We're looking at the heavy-metal-associated domain-containing protein from Sphingomonadaceae.
The target: MMSRSIEGSTQSEETLSTMENGMETLDANMLLFSVKGMTCGSCAAHIERAVREVPGVVDVSVDRPTNQVRIKTSSDTGQADIFVRAIALAGYVAKRVAP
The starting nanobody, numbered straight along its chain: QVQLQESGGGLVQAGGSLRLSCAASGGTDSLFIMAWFRQAPGKAREFAAGIHIVLGRTDYEDSVKGRFTISRDNAKNTMYLQMNSLKPEDTAVYYCAASDNPTPHISYDPVGYNYWGKGTQVTVSS

This is the structural model for those sequences.
């Protein structure tokens, strides 16, 4: 009986290589963008707010030193260009970094 | 170039229902808002309903609230207008419109929209 594989199931956790042990793992529901113009102290907050308003966003992390925005979604990664548009609503230009 | 094509119009008795579709093609990754406007004979083109593609928000003119429902299928780049409890006053040409202006607000003004369909006639008989 393979309870742990079932318990880590899709939603609550699981399946995945995504672990709490401090290592970051990108998967199909994780998107990474490079953002131009993040020169102010409030830029990260503006971008994060705009991205969080997009339906299906689970988590947003903005890394100012690298000018990168990492977005985790609840499902479908086929809408990556939606986030370029969301960041444009905040006034910034973004480009997807990783597939 | 963004192109919009409406369908689903027709003749219906008062109290009936119709579902309009607007298929968008070309450059659709630049769009922020899609909306339905309508124009009765001899009247100005007026906002009926809108949806923000990025934010998922919807908005409606007061006269259609509770009767009309706007939705969108992102995979098909198609917007829909479900029209229930139709009244003779709903008789108009219905236009699909889209905007590439990066704003969170759904405009009620036709000048806020860059792209327009050819329109589809809806006629509600009493």
């Amino acid at each position: 009986m393979m309870s742990r594989s079932i318990e880590g199931s899709t939603q609550s956790e699981e399946t995945l290589s995504t672990m709490e042990n401090g290592m970051e793992t990108l998967d199909a529901n994780m998107l990474l963008f490079s953002v131009k113009g993040m020169t102010c102290g409030s830029c990260a907050a503006h971008i994060e707010r705009a991205v969080r308003e997009v339906p299906g966003v689970v988590d947003v992390s903005v890394d100012r030193p690298t000018n990168q925005v990492r977005i985790k979604t609840s499902s479908d990664t086929g809408q990556a260009d939606i986030f370029v548009r969301a960041i444009a609503l905040a006034g910034y230009v973004a480009k997807r970094v990783a597939p | 170039q963004v192109q919009l094509q409406e369908s689903g119009g027709g003749l219906v008795q008062a109290g009936g229902s119709l579902r309009l579709s607007c298929a968008a093609s070309g450059g659709t990754d630049s769009l922020f808002i899609m909306a339905w406007f309508r124009q009765a004979p001899g009247k100005a083109r007026e906002f009926a309903a809108g949806i923000h593609i990025v934010l998922g928000r919807t908005d409606y003119e007061d006269s259609v609230k509770g009767r009309f429902t706007i939705s969108r299928d992102n995979a098909k780049n198609t917007m829909y207008l479900q029209m229930n409890s139709l009244k003779p006053e709903d008789t108009a040409v219905y236009y699909c419109a889209a905007s590439d202006n990066p704003t969170p607000h759904i405009s009620y003004d036709p000048v806020g929209y860059n792209y327009w369909g050819k329109g589809t006639q809806v006629t509600v008989s009493s």
Nothing here was measured at the bench: the structures and the binding outcomes are all computational predictions.

Let's take the first trial, D29W with V54P. If the binder undergoes this pair, its complex with the target is predicted to form far less readily. In the reference, D29 in CDR1 sits close to the target's D81, an uncomfortable pairing of like charges, while its backbone hydrogen-bonds to the target's R85. V54 in CDR2 packs against R85, A86 and L89 on a helical stretch of the target. With both mutations, the model can't settle on a way to dock. Proline is rigid and may not suit that CDR2 position, but the pair can't tell us which change matters more. The reference stays.

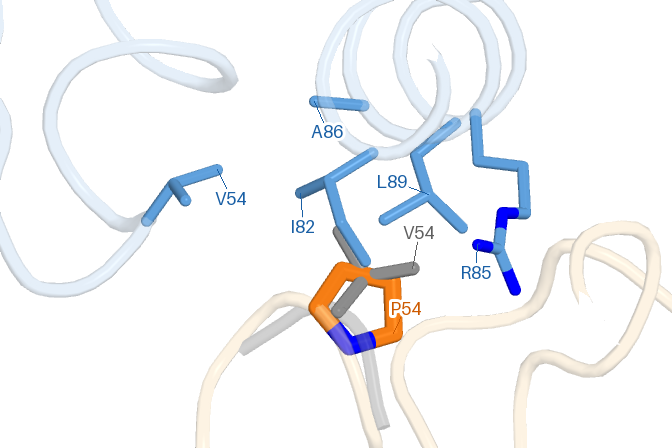
V54P laid onto the earlier design's pose, with the old side chain in gray, the new one in orange and the target's V54, I82, R85, A86 and L89 in blue. Dashes in these pictures mark polar contacts in a single prediction; the text goes by what most predictions agree on, which may be fewer bonds.

Next trial, D109E. Think of it as a predicted neutral edit for binding. D109 is in CDR3 and has no steady contact with the target; nor does E109. The mutation keeps the negative charge and adds a little length, so with no partner nearby, a flat result is unsurprising. The reference stays.

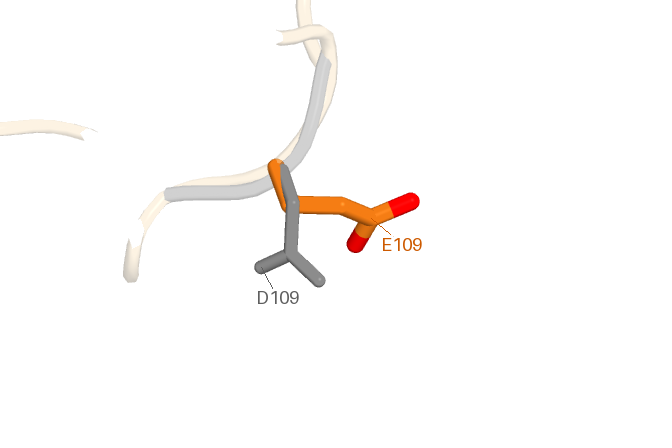
D109E, with the old binder laid onto the new pose; no target residue is close enough to be drawn.

Now L55E. Quick pass: it seems to hurt binding badly, by prediction. L55 is in CDR2, and in the reference it packs against the target's E53 and L89. Put glutamate there and the modelled docking becomes unreliable. The likely reason is charge: a second acid arrives beside E53, and the greasy contact with L89 is given up. The reference stays.

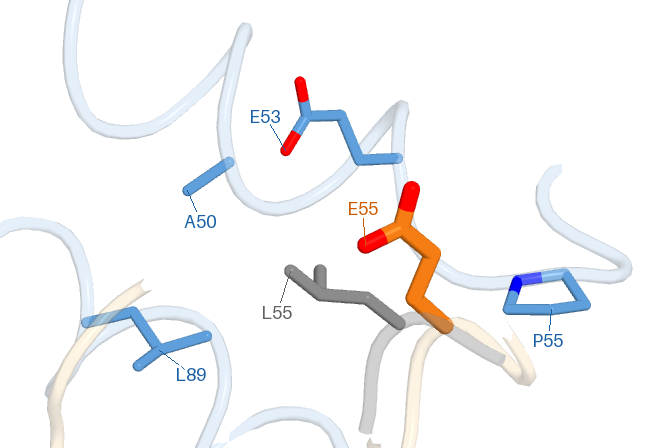
L55E laid onto the earlier design's pose, near the target's A50, E53, P55 and L89.

Same position, a different side chain: L55Y. On this binder, the prediction is looser binding, a plain step down rather than a collapse. Y55 still packs against the target's E53 and L89, and it adds the target's own V54. What goes missing is next door: the binder's R57 loses its salt bridge with E53. That loss may outweigh the extra packing. The reference stays.

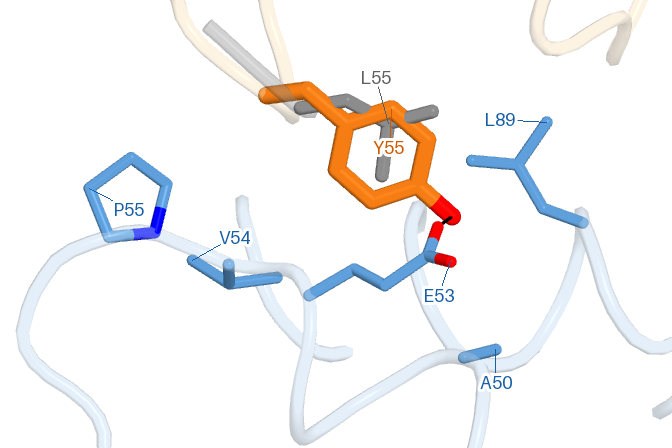
L55Y, near the target's A50, E53, V54, P55 and L89.

Now a pair, F32W with I53M. If the binder undergoes it, the complex is predicted to form about as readily as before. F32 in CDR1 packs on the target's R85 and L89, and W32 does the same, one aromatic ring system standing in for another. I53 in CDR2 only brushes I82 and R85; M53 only brushes I82. Around them, the binder's V54 picks up I82 but gives up L89, and D29 moves out of its close approach to D81. It may be that these small shifts roughly cancel. The reference stays.

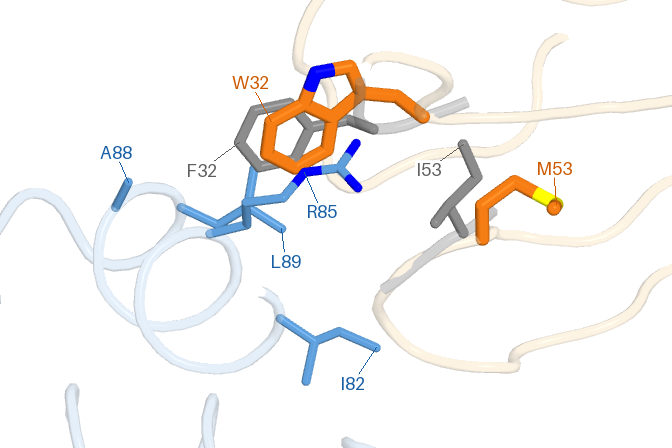
F32W and I53M, near the target's I82, R85, A88 and L89.

Next, S30D with V54I. Think of this pair as a large predicted downgrade to binding. S30, in CDR1, makes only a light touch on the target's R85, while the binder's V54 packs on R85, A86 and L89. With both mutations, no dependable docking emerges. Isoleucine is only slightly larger than valine and just as greasy, so the old contacts don't tell us why the fall is so steep, or which mutation drives it. The reference stays.

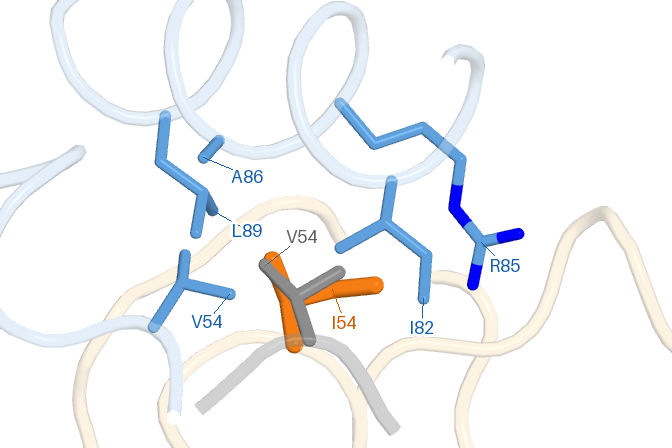
V54I, near the target's V54, I82, R85, A86 and L89.

On to L31D with L55V. Quick pass: binding seems to suffer heavily in the prediction. L31 in CDR1 hydrogen-bonds to the target's R85 through its backbone, and L55 packs on E53 and L89. With both changed, the model loses its grip on the arrangement. Valine is smaller than leucine, so it may fill the space by L89 less well, but the aspartate came in at the same time and the two can't be separated. The reference stays.

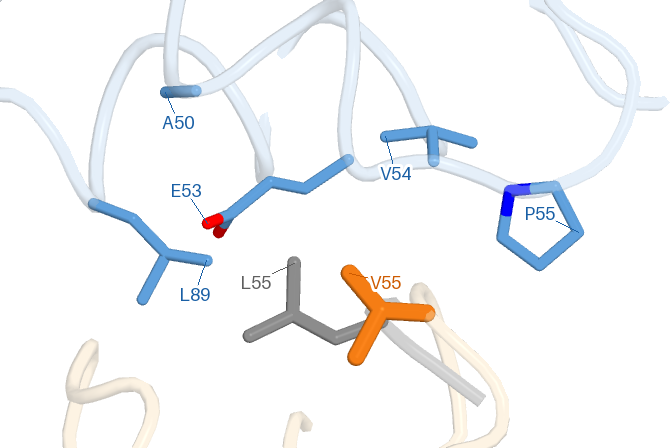
L55V laid onto the earlier design's pose, near the target's A50, E53, V54, P55 and L89.

Now G56K with P102F. On this binder, the pair is predicted to bind the target much more loosely. G56 in CDR2 just grazes the target's P55, and P102 in CDR3 just grazes A88 and L89. Neither is a strong contact to begin with, yet after the swap the docking is no longer trustworthy. Both newcomers are much bulkier, so crowding is a fair guess, though we can't say at which site. The reference stays.

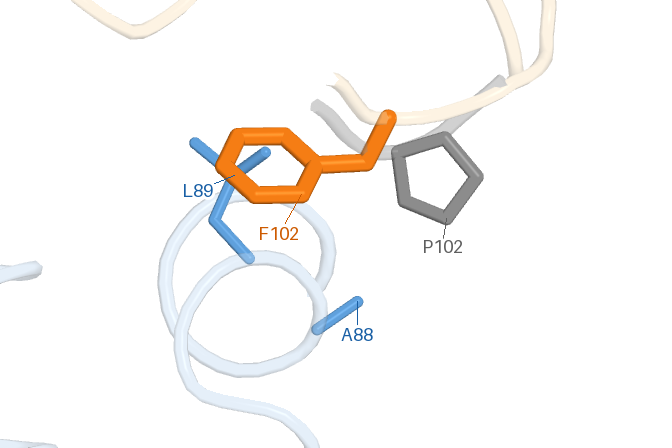
P102F laid onto the earlier design's pose, near the target's A88 and L89.

Next pair, F32K with P104I. If the binder undergoes it, the complex is predicted to form far less readily. F32 is the aromatic residue resting on the target's R85 and L89; P104, in CDR3, only skims L89. The modelled interface doesn't hold together afterwards. Lysine would bring a positive charge towards the already positive R85, which probably hurts, though P104I may contribute. The reference stays.

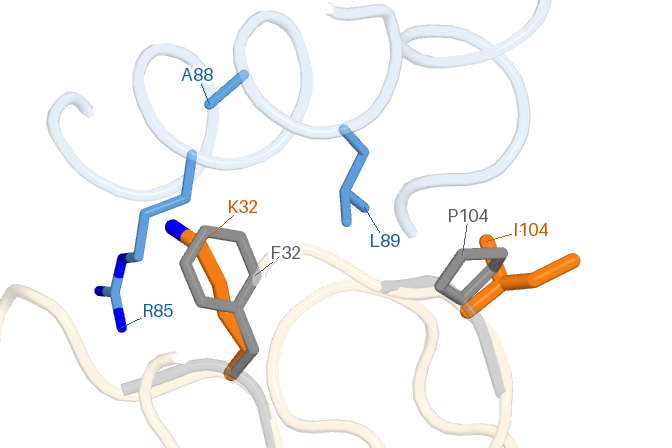
F32K and P104I laid onto the earlier design's pose, near the target's R85, A88 and L89.

Now G56I, on its own. Think of it as a predicted downgrade to binding, of ordinary size. Here's the curious part: G56 only grazes the target's P55, whereas I56 packs against it properly. So the contact improves and the outcome still drops. The contacts don't explain that, and it's a useful warning against judging a mutation by the touch it adds. The reference stays.

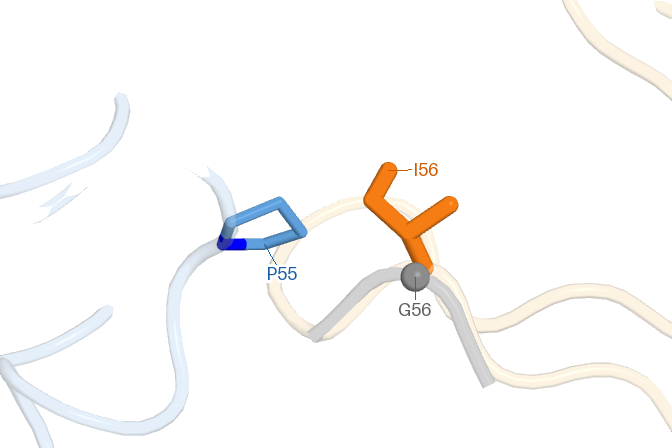
G56I, near the target's P55.

Back to CDR3 with P102I, alone. Quick pass: it seems to help binding, by prediction. P102 merely skimmed the target's A88 and L89; I102 packs on both. The binder's V54 also gains contact with I82. A plausible reading is that a greasy, branched side chain suits this greasy patch better than proline does. This one is carried forward, so P102I is now in the reference.

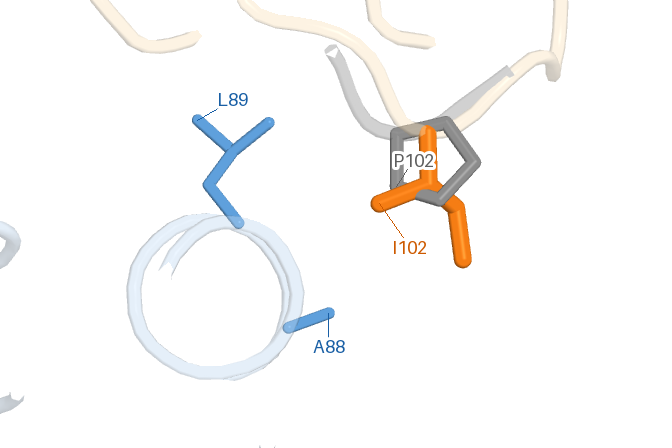
P102I, near the target's A88 and L89.

On that new reference, L55Y returns, this time with Y108R. On this binder, the pair is predicted to bind the target more tightly. Y55 packs on the target's E53 and L89, just as L55 did, and this time the R57 salt bridge with E53 isn't lost. The binder's V54 does lose its contact with I82. Position 108, in CDR3, has no steady target contact before or after. So why does tyrosine fare better now? Perhaps because the salt bridge survives, but I102 and R108 are both new since the earlier attempt, and neither can be credited alone. Both mutations join the reference.

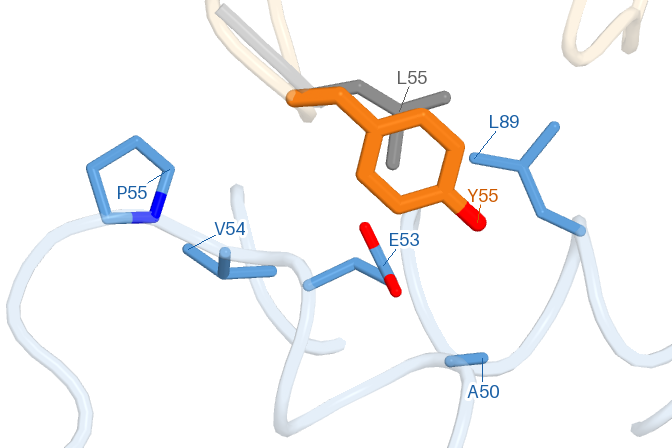
L55Y, near the target's A50, E53, V54, P55 and L89.

Next, L31F with F32R. If the binder undergoes this pair, the complex is predicted to form far less readily. L31 offers its backbone hydrogen bond to the target's R85, and F32 packs on R85 and L89. Afterwards, the model finds no arrangement it can stand behind. Arginine at 32 would face another arginine, so repulsion is a reasonable suspicion, with L31F an unresolved partner. The reference stays.

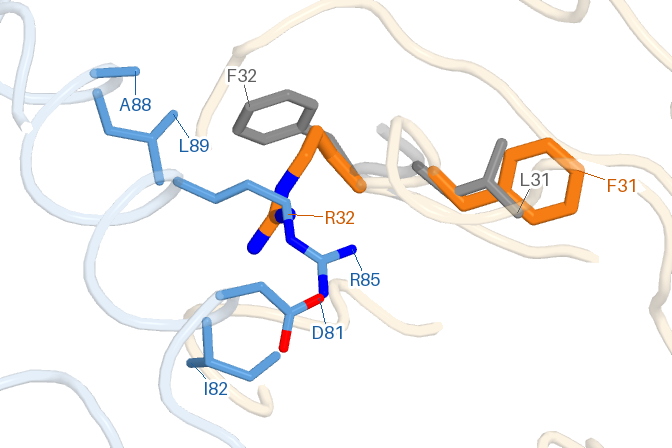
F32R and L31F laid onto the earlier design's pose, near the target's D81, I82, R85, A88 and L89.

Now N114H. Think of it as a neutral edit for binding, as predicted. N114 is in CDR3, away from any steady target contact, and H114 is no different. With nothing to gain or lose at the interface, the level outcome makes sense. The reference stays.

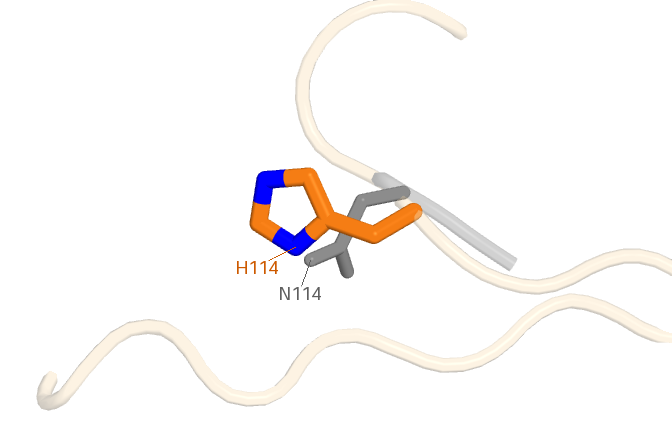
N114H; no target residue is close enough to be drawn.

On to S30G with I102R. Quick pass: it seems to hurt binding severely, by prediction. G30 still lightly touches the target's R85, as S30 did. R102 still packs on A88 and L89, and its side chain even hydrogen-bonds to the backbone of A88. On paper that's a richer set of contacts. One possible cost is placing a charged side chain where a greasy one sat, but the contacts themselves don't account for so large a drop. The reference stays.

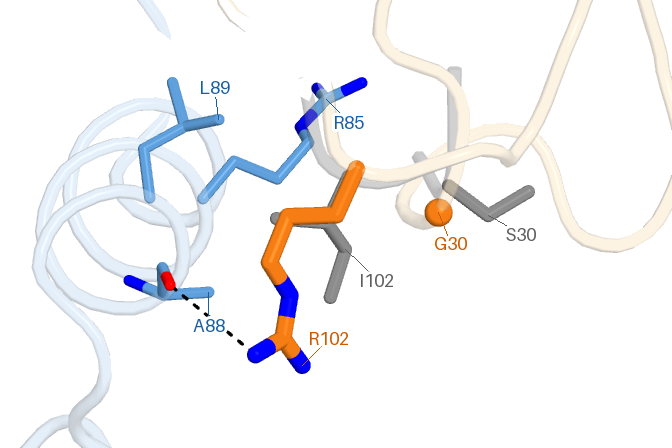
I102R and S30G, near the target's R85, A88 and L89.

Same CDR3 neighbourhood: I102Q with T103I. On this binder, the prediction is much looser binding. I102 packs on the target's A88 and L89, and T103 barely reaches L89. With the two swapped, the docking can't be relied on. Glutamine is polar and probably a poorer match for that greasy patch, though T103I may share the blame. The reference stays.

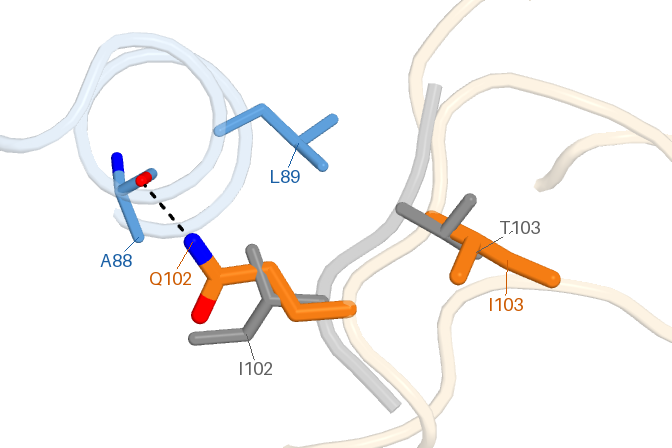
I102Q and T103I, near the target's A88 and L89.

Now T28N with D29N, both in CDR1. If the binder undergoes them, the complex is predicted to form about as readily. T28 gives a backbone hydrogen bond to the target's R85, and N28 keeps it. D29 packs on D81 despite the like charge, and its backbone also bonds to R85. N29 keeps both contacts, removes the charge clash and adds a hydrogen bond to D81. That looks like a gain, yet the predicted outcome doesn't move, and the contacts don't say why. The reference stays.

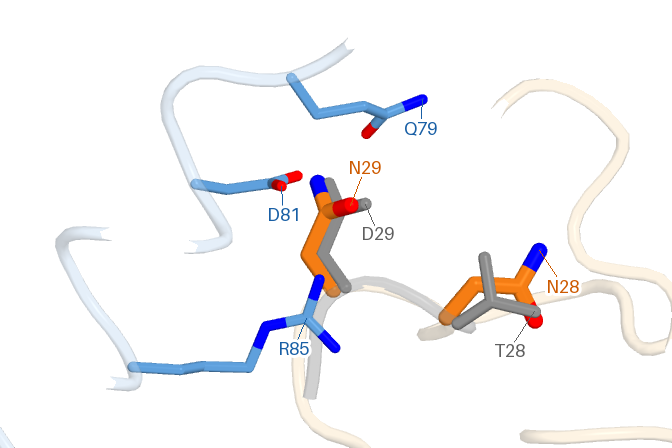
D29N and T28N, near the target's Q79, D81 and R85.

Next, I33A with G112K. Think of this pair as a predicted upgrade to binding. I33 in CDR1 and G112 in CDR3 have no steady target contact, and neither do their replacements. The one gain is elsewhere: the binder's Y55 now packs on the target's V54 too. An indirect effect on the loops is possible, but it's only a guess, and the pair can't be split. Both mutations are carried forward.

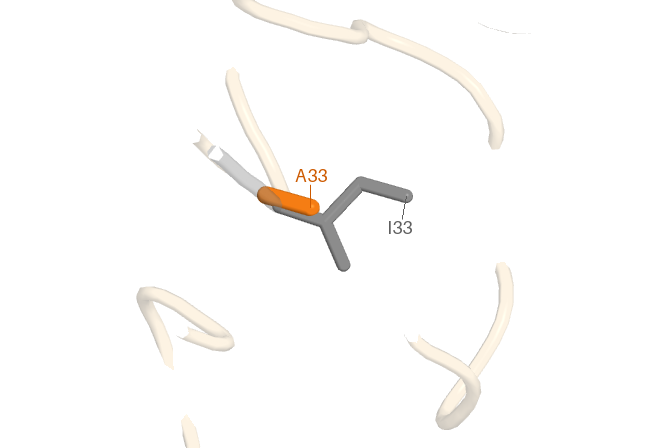
I33A; no target residue is close enough to be drawn.

That last reference is the best design overall, predicted to bind far better than the start. It carries I33A, L55Y, P102I, Y108R and G112K, and its modelled interface deserves moderate confidence.
The final nanobody: QVQLQESGGGLVQAGGSLRLSCAASGGTDSLFAMAWFRQAPGKAREFAAGIHIVYGRTDYEDSVKGRFTISRDNAKNTMYLQMNSLKPEDTAVYYCAASDNITPHISRDPVKYNYWGKGTQVTVSS

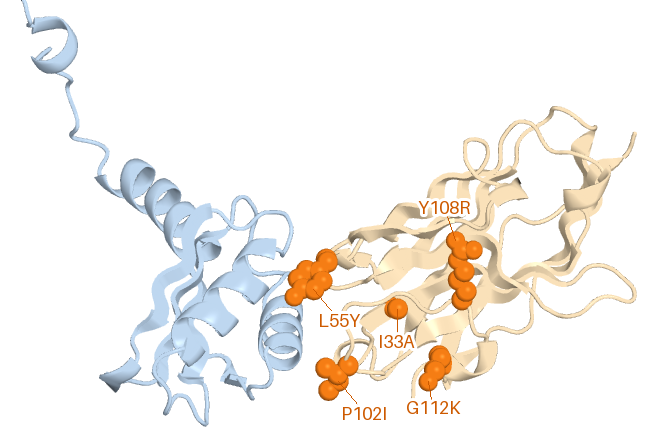
The whole final complex, with the target in pale blue, the binder in pale orange and the side chains that differ from the start as orange spheres.

So what does this target want from a binder, as far as the predictions go? At 102, they favor a greasy, branched side chain against the target's A88 and L89. Isoleucine helped on its own; phenylalanine, arginine and glutamine all fared badly, though each came with a partner mutation. At 32, they favor a large aromatic on R85 and L89: tryptophan held level in a pair, while lysine and arginine fell sharply in theirs. At 55, avoid a negative charge beside E53. Leucine works, and tyrosine works in the later background, where R57 keeps its salt bridge to E53.

Keep valine at 54, since both replacements sank in pairs, and keep glycine at 56, where isoleucine alone did harm. Leave 31 alone too, with the same caution about pairs. At 29, asparagine looks tolerated and tryptophan risky. And away from the contacts, at 109 and 114, small changes are predicted to matter little, though the gain with I33A and G112K reminds us that distant positions aren't always silent.